A binder for MobC, a bacterial plasmid mobilization relaxosome protein, faces a chemically mixed site: a long, mostly helical surface where aliphatic side chains, methionines and tyrosines lie among acidic and basic residues. The problem is to match both its shape and its charge pattern with a 69-residue minibinder.

Target sequence: MRKRNVHIQFWLDKKEAEVFQKKVKRSGLSREAYLRHLVNGLEPQDAPPPDYYAMMRELHGIGNNLNQIAVKAHTLNVLDVQRYDEACRKIDTAVKKITEAVILPRPME

Starting binder: SSSSMSEEERRERLRKLLKAMLPLFKAIDEIFEILRESGGIDKEALDELESYFEEVFKIYLKLKEEIEQ

Every structure and binding outcome here comes from computational prediction, not from measurement. The starting binder lays two helices, joined by a loop, against the site. Each step mutates the incumbent, the best design so far, and is judged against it. Mutations always name binder residues.

## Step 1: E55Q

Binder E55, on helix 2, rests against target E58. Replacing it with glutamine is predicted to be neutral, and the starting design stays the incumbent. Q55 keeps the same contact, which suggests that having these acids side by side costs little.

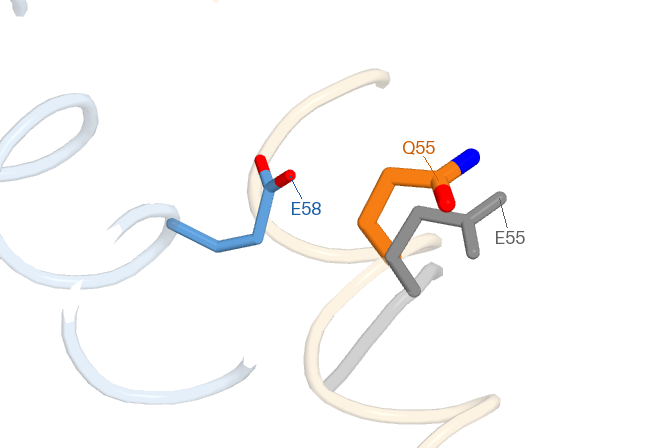
E55Q beside target E58, with the old side chain in gray, the new one in orange and the target in blue. Each close-up shows one of several predicted models, with close polar atoms joined by dashes; the discussion ignores those that don't recur across predictions.

## Step 2: R13K+L24R+E30L

On helix 1, R13 hydrogen-bonds to the backbone of target D46 and V102, L24 sits against target L59, I91 and A94, and E30 touches target A87 and forms a salt bridge with K90. The modelled interaction gets far weaker, and the mutations are dropped.

The binder shifts to a different pose, in which K13 and L30 have no stable partners and R24 only grazes target I62 and N65. Putting a charge into a hydrophobic patch is a likely cause, though this step does not isolate it.

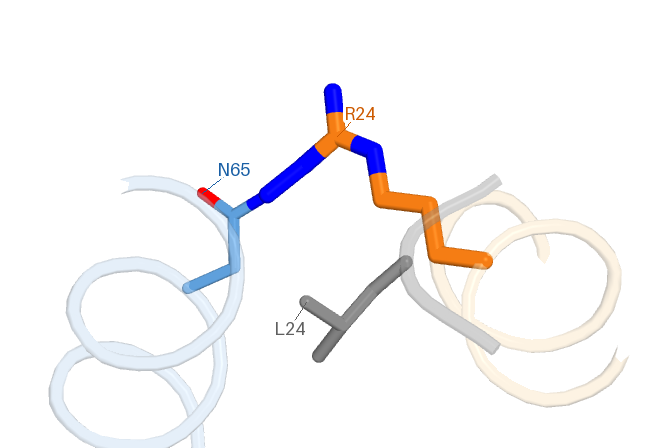
L24R near target N65, with the old binder laid onto the new pose.

## Step 3: R13Y

Tyrosine replaces the arginine that bonds to the backbone of target D46 and V102. The variant performs about as well as the incumbent in silico and is not adopted. Y13 lies against target P48, P49 and V102. Elsewhere, binder I31 gains target C88 and binder L24 loses target I91. Ring packing may make up for the lost hydrogen bonds.

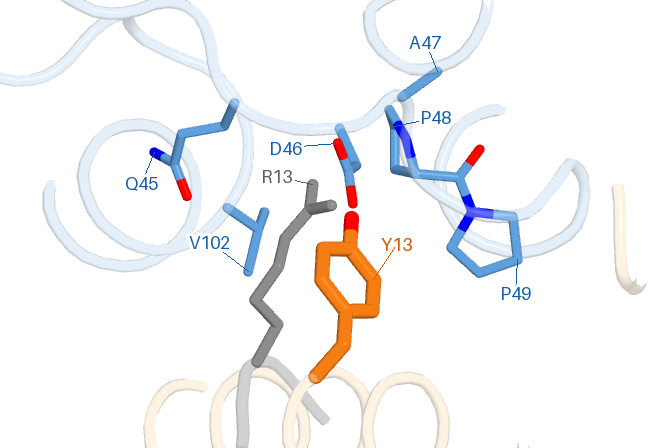
R13Y among target Q45, D46, A47, P48, P49 and V102.

## Step 4: K16Y

K16, on helix 1, only brushes target A101. With tyrosine there, the modelled interaction is essentially unchanged, so lysine stays. Y16 makes fuller contact with target A101, while binder I41 loses target I69. The extra packing apparently brings no net gain.

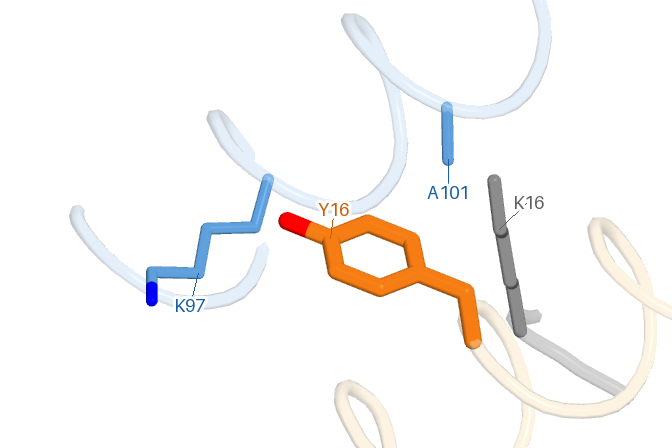
K16Y with target K97 and A101.

## Step 5: A27I+I34Y+V56L

On helix 1, A27 meets target K90 and I91, and I34 meets target R83 and Y84. On helix 2, V56 contacts target E58 and L59. The combination underperforms severely in silico and is discarded.

No reliable bound arrangement emerges, so there are no new contacts to read. All three side chains grow at positions already touching the target, making crowding plausible, but the blame cannot be assigned to any one of them.

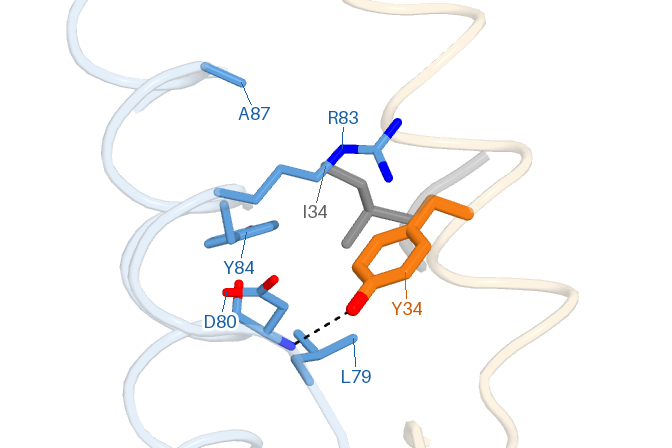
I34Y with target L79, D80, R83, Y84 and A87.

## Step 6: L24E

Glutamate takes the place of the helix 1 leucine that contacts target L59, I91 and A94. This is predicted to be strongly deleterious, and L24 is retained.

The binder can no longer be placed with confidence. Burying a carboxylate among these nonpolar residues would strip away its water without supplying a partner. Together with the arginine variant of step 2, this suggests that position 24 suits a hydrophobic side chain and resists charge of either sign.

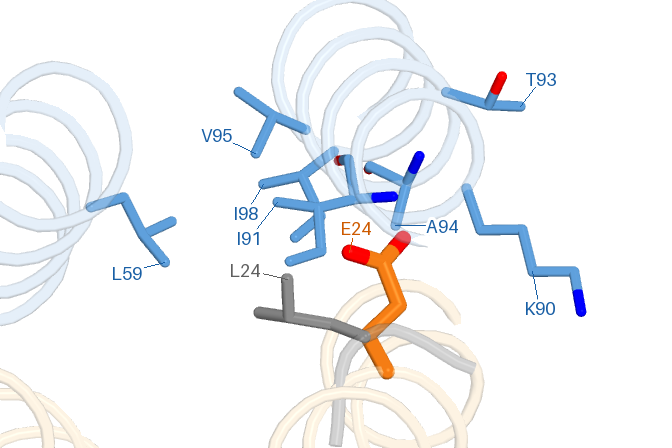
L24E laid onto the earlier design's pose, near target L59, I91, A94, V95 and I98.

## Step 7: I34Y+I41Q+E48G

Binder I34 lies against target R83 and Y84, loop residue I41 touches target I69, and E48 on helix 2 hydrogen-bonds to target N65. A much weaker modelled interaction results, and the incumbent stands.

The complex is too uncertain to interpret. I34Y is shared with step 5, which casts suspicion on it, but a more polar loop or a helix-loosening glycine could also be responsible.

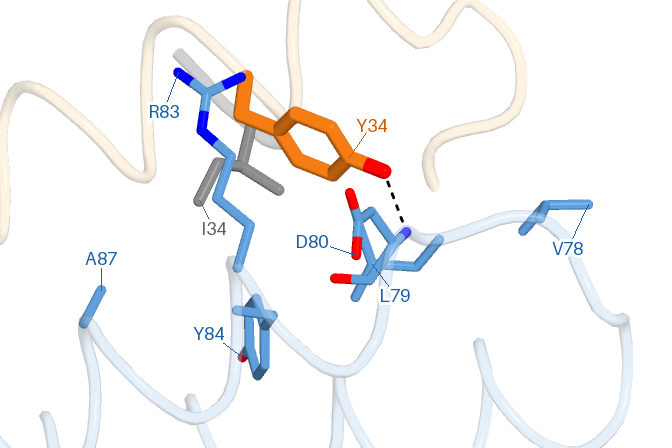
I34Y with target V78, L79, D80, R83, Y84 and A87.

## Step 8: K16G+E30R+A45P

Binder K16 skims target A101, E30 touches target A87 and pairs with K90, and A45, early in helix 2, contacts target I69. Together the mutations are predicted to be neutral, and none is carried forward.

G16 has no lasting contact and P45 still meets target I69. R30 keeps target A87 but gives up the salt bridge and sits near the like charge of target R83. That bridge therefore seems dispensable, and proline may be tolerated because it falls near the start of a helix.

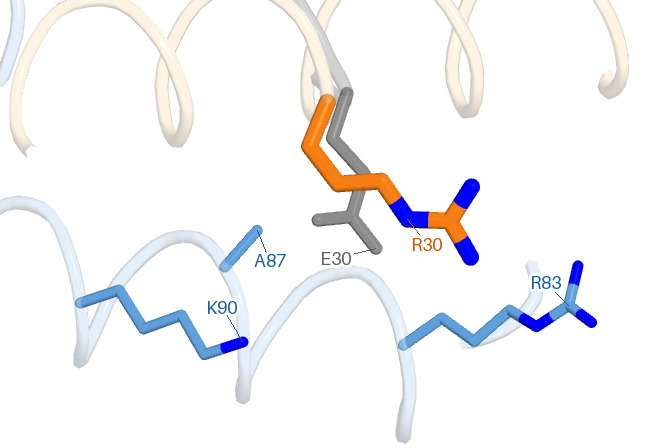
E30R with target R83, A87 and K90.

## Step 9: L63W

L63, toward the end of helix 2, scarcely reaches target D51. The tryptophan variant outperforms the starting design in silico and becomes the incumbent.

W63 spreads across target P49, D51, Y52 and M55, and binder L17 gains target P49. Binder E66 no longer sits near the like charge of target D51, although binder K62 loses its packing there and binder I41 loses target I69. The large indole probably helps by covering surface that leucine cannot reach.

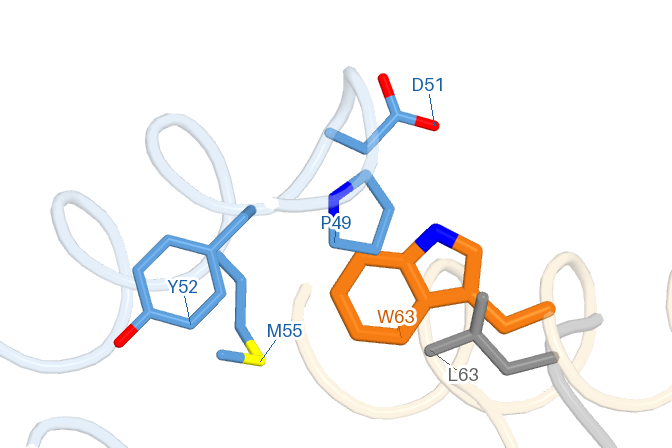
L63W with target P49, D51, Y52 and M55.

## Step 10: S3F+A27Y+L49A

S3, in the N-terminal loop, has no regular partner. Binder A27 touches target K90 and I91, and L49 on helix 2 rests on target I62, N65 and L66. The modelled interaction gets stronger, and all three mutations join W63 in the incumbent.

F3 remains without a stable contact, Y27 lies against target K90 and I91, and A49 hardly reaches the leucine's former partners. Binder F32 and L35 gain target L66, and L35 trades target Y84 for A70. Binder L24 loses target L59, and binder Y52 loses target E58. A larger residue at 27 and a smaller one at 49 may let the helices settle differently, but their contributions are not separated.

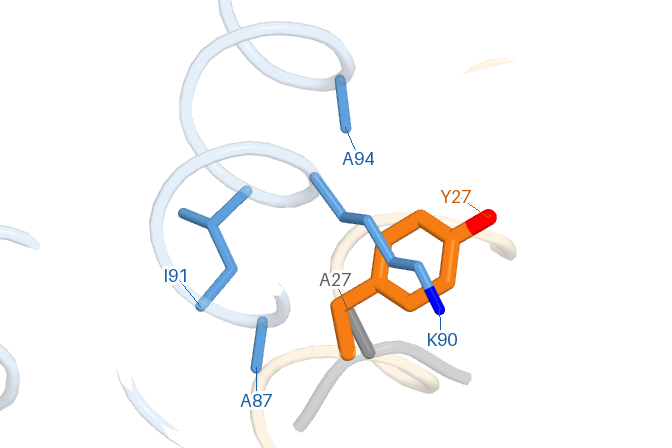
A27Y with target A87, K90, I91 and A94.

## Step 11: R13M+Y52G+V56I

Binder R13 bonds to the backbone of target D46 and V102, binder Y52 touches target I62, and V56 meets target M55, E58 and L59. In silico the variant roughly ties with the incumbent, which is kept.

M13 leans on target P48 and P49. G52 nearly loses target I62, while I56 adds it to the valine's contacts. The isoleucine may compensate for the missing ring, or that ring may contribute little.

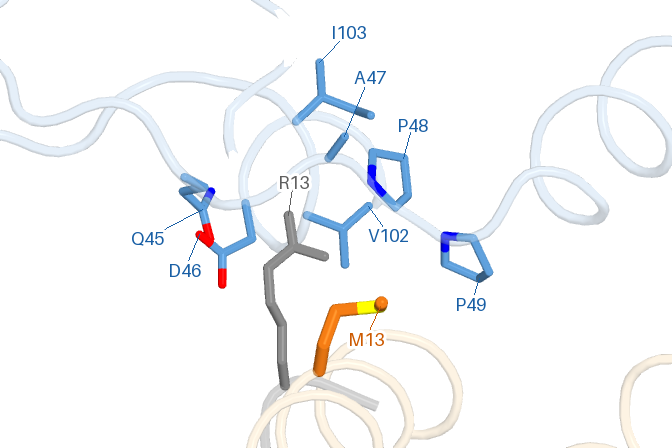
R13M near target Q45, D46, P48, P49 and V102.

## Step 12: M21I+I28V+I31F

These positions run along helix 1: M21 contacts target M55 and I98, I28 contacts target I91, and I31 contacts target L66, Y84, A87 and I91. The set is predicted to be highly deleterious and is rejected.

No trustworthy pose is found. Since all three residues remain hydrophobic, shape is the likely problem. Phenylalanine could overfill its space, while the other two mutations could leave gaps.

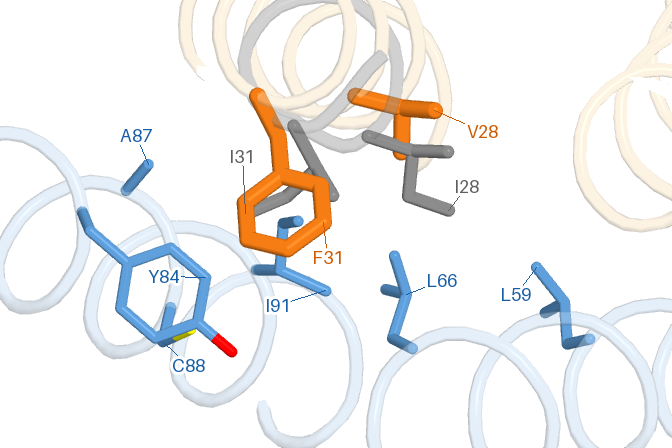
I31F and I28V with target L59, L66, Y84, A87, C88 and I91.

## Step 13: E50Q

E50, on helix 2, makes no consistent contact with MobC. Removing its charge leaves the modelled interaction about where it was, and the mutation is not kept. Q50 also lacks a partner, which probably explains the indifference, although binder L24 picks up target M56.

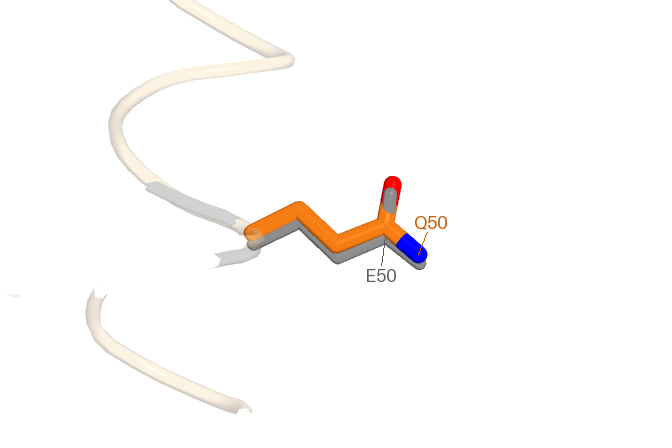
E50Q, with no target residue close enough to be drawn.

## Step 14: K64Y

K64 follows the tryptophan on helix 2 and has no persistent partner on the target. Tyrosine here is predicted to be neutral, so the incumbent remains. Y64 finds no partner either. Binder L24 gains target M56, and binder K62 loses its salt bridge to target D51. An aromatic ring seems to add little when it has no target surface to cover.

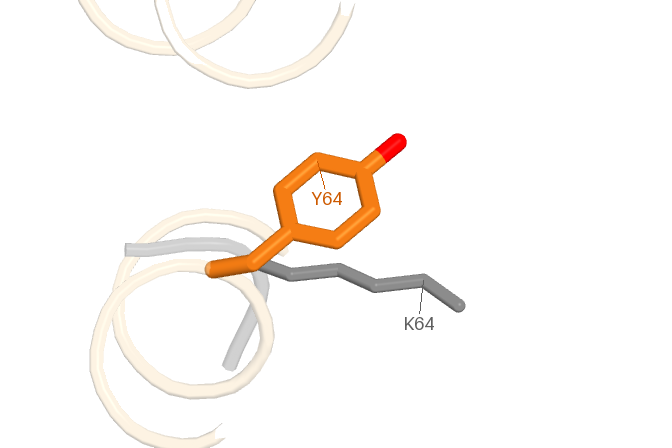
K64Y, with no target residue near enough to show.

## Step 15: R13K+E37R+W63I

Binder R13 bonds to the backbone of target D46 and V102, and E37 on helix 1 pairs with target R83. W63 covers target P49, D51, Y52 and M55, with a hydrogen bond to D51. The variant comes out about level with the incumbent in silico and does not replace it.

K13 hydrogen-bonds to target Q45, R37 faces the like charge of target R83, and I63 touches only target D51, whose salt bridge to binder K62 is lost. Meanwhile binder M21, L24 and I28 gain target Y52, M56 and L59, respectively. This packing may offset the losses, but the contacts do not fully explain the tie, given step 9.

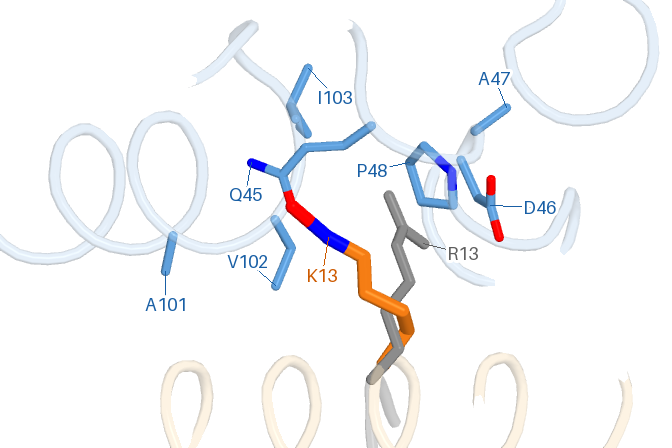
R13K near target Q45, D46, P48, A101 and V102.

## Step 16: Y27I

Isoleucine replaces the helix 1 tyrosine lying against target K90 and I91. The modelled interaction gets weaker, and Y27 stays.

I27 keeps those partners and adds target A87, but binder I28 loses target I91 and W63 loses its hydrogen bond to target D51. A flat ring may fit here better than a β-branched side chain, whose bulk near the backbone could disturb neighboring packing. Isoleucine at this position is also part of the unfavorable combination in step 5.

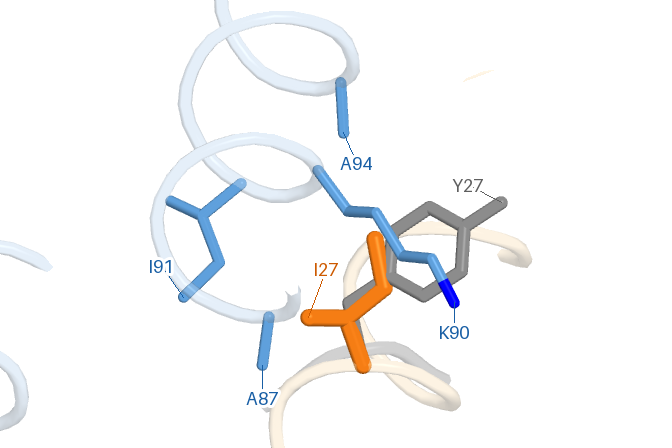
Y27I with target A87, K90, I91 and A94.

## Step 17: I31V+S38A+I59A

Binder I31 contacts target L66, Y84, A87 and I91. S38, at the end of helix 1, touches target V78 and hydrogen-bonds to its backbone, and I59 on helix 2 meets target M55. Trimming all three is predicted to be beneficial, and the variant becomes the incumbent.

V31 retains target L66 and Y84, A38 rests on target V78 without the hydrogen bond, and A59 just grazes target M55. Binder L14, M21 and L24 gain target P49, Y52 and M56, respectively. L24 loses target I98, and binder K62 and W63 lose their polar links to target D51. Smaller side chains may allow closer seating elsewhere, though no single mutation can be credited.

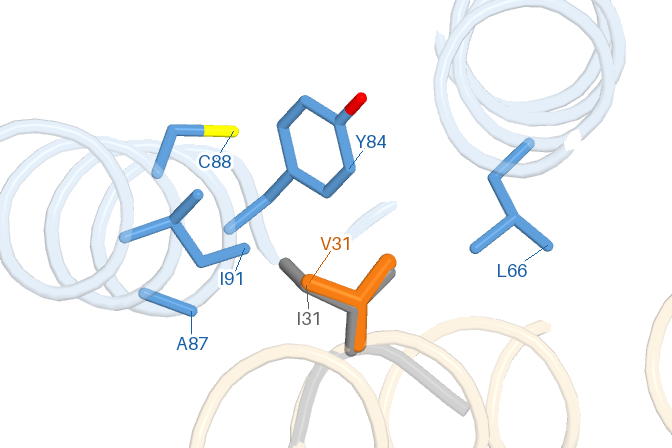
I31V with target L66, Y84, A87, C88 and I91.

## What MobC wants from a binder

The best design overall carries S3F+A27Y+I31V+S38A+L49A+I59A+W63 from the accepted steps, the tryptophan arriving in step 9 and the rest in steps 10 and 17. It far outperforms the starting binder in silico, and its interface is predicted with confidence.

Final binder: SSFSMSEEERRERLRKLLKAMLPLFKYIDEVFEILREAGGIDKEALDEAESYFEEVFKAYLKWKEEIEQ

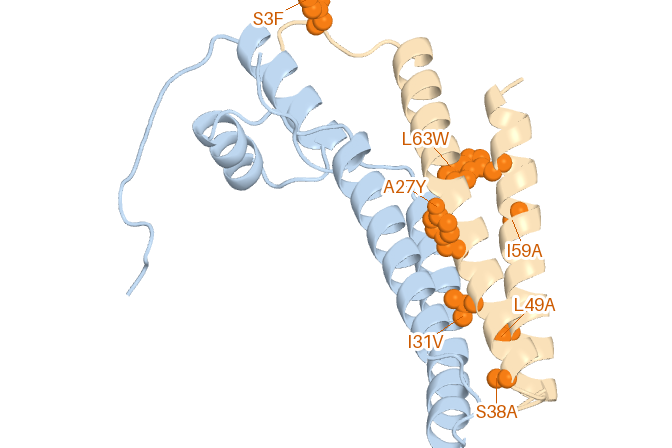
The final complex, with the target in pale blue, the binder in pale orange and the side chains that differ from the start as orange spheres.

The predictions favor a continuous hydrophobic face on helix 1. Binder M21, L24, F25, I28, V31, F32 and L35 cover a target surface that includes M55, M56, L59, L66, Y84, I91 and I98. Single mutations give the clearest guidance: leucine is preferred to glutamate at binder position 24, tyrosine to isoleucine at 27, beside target K90 and I91, and tryptophan to leucine at 63, over target P49, D51, Y52 and M55. The tryptophan is nevertheless replaceable in one combination.

Smaller residues at binder positions 31, 38, 49 and 59 belong to favored combinations, suggesting that fit matters more than bulk. The polar margins look more forgiving: position 13 accepts several side chains, and variants lacking the salt bridge to target K90 or the one from binder E37 to target R83 can be neutral.

The predictions argue most strongly against charge at binder position 24. With less certainty, because other mutations accompany them, they also argue against large aromatic rings at positions 31 and 34.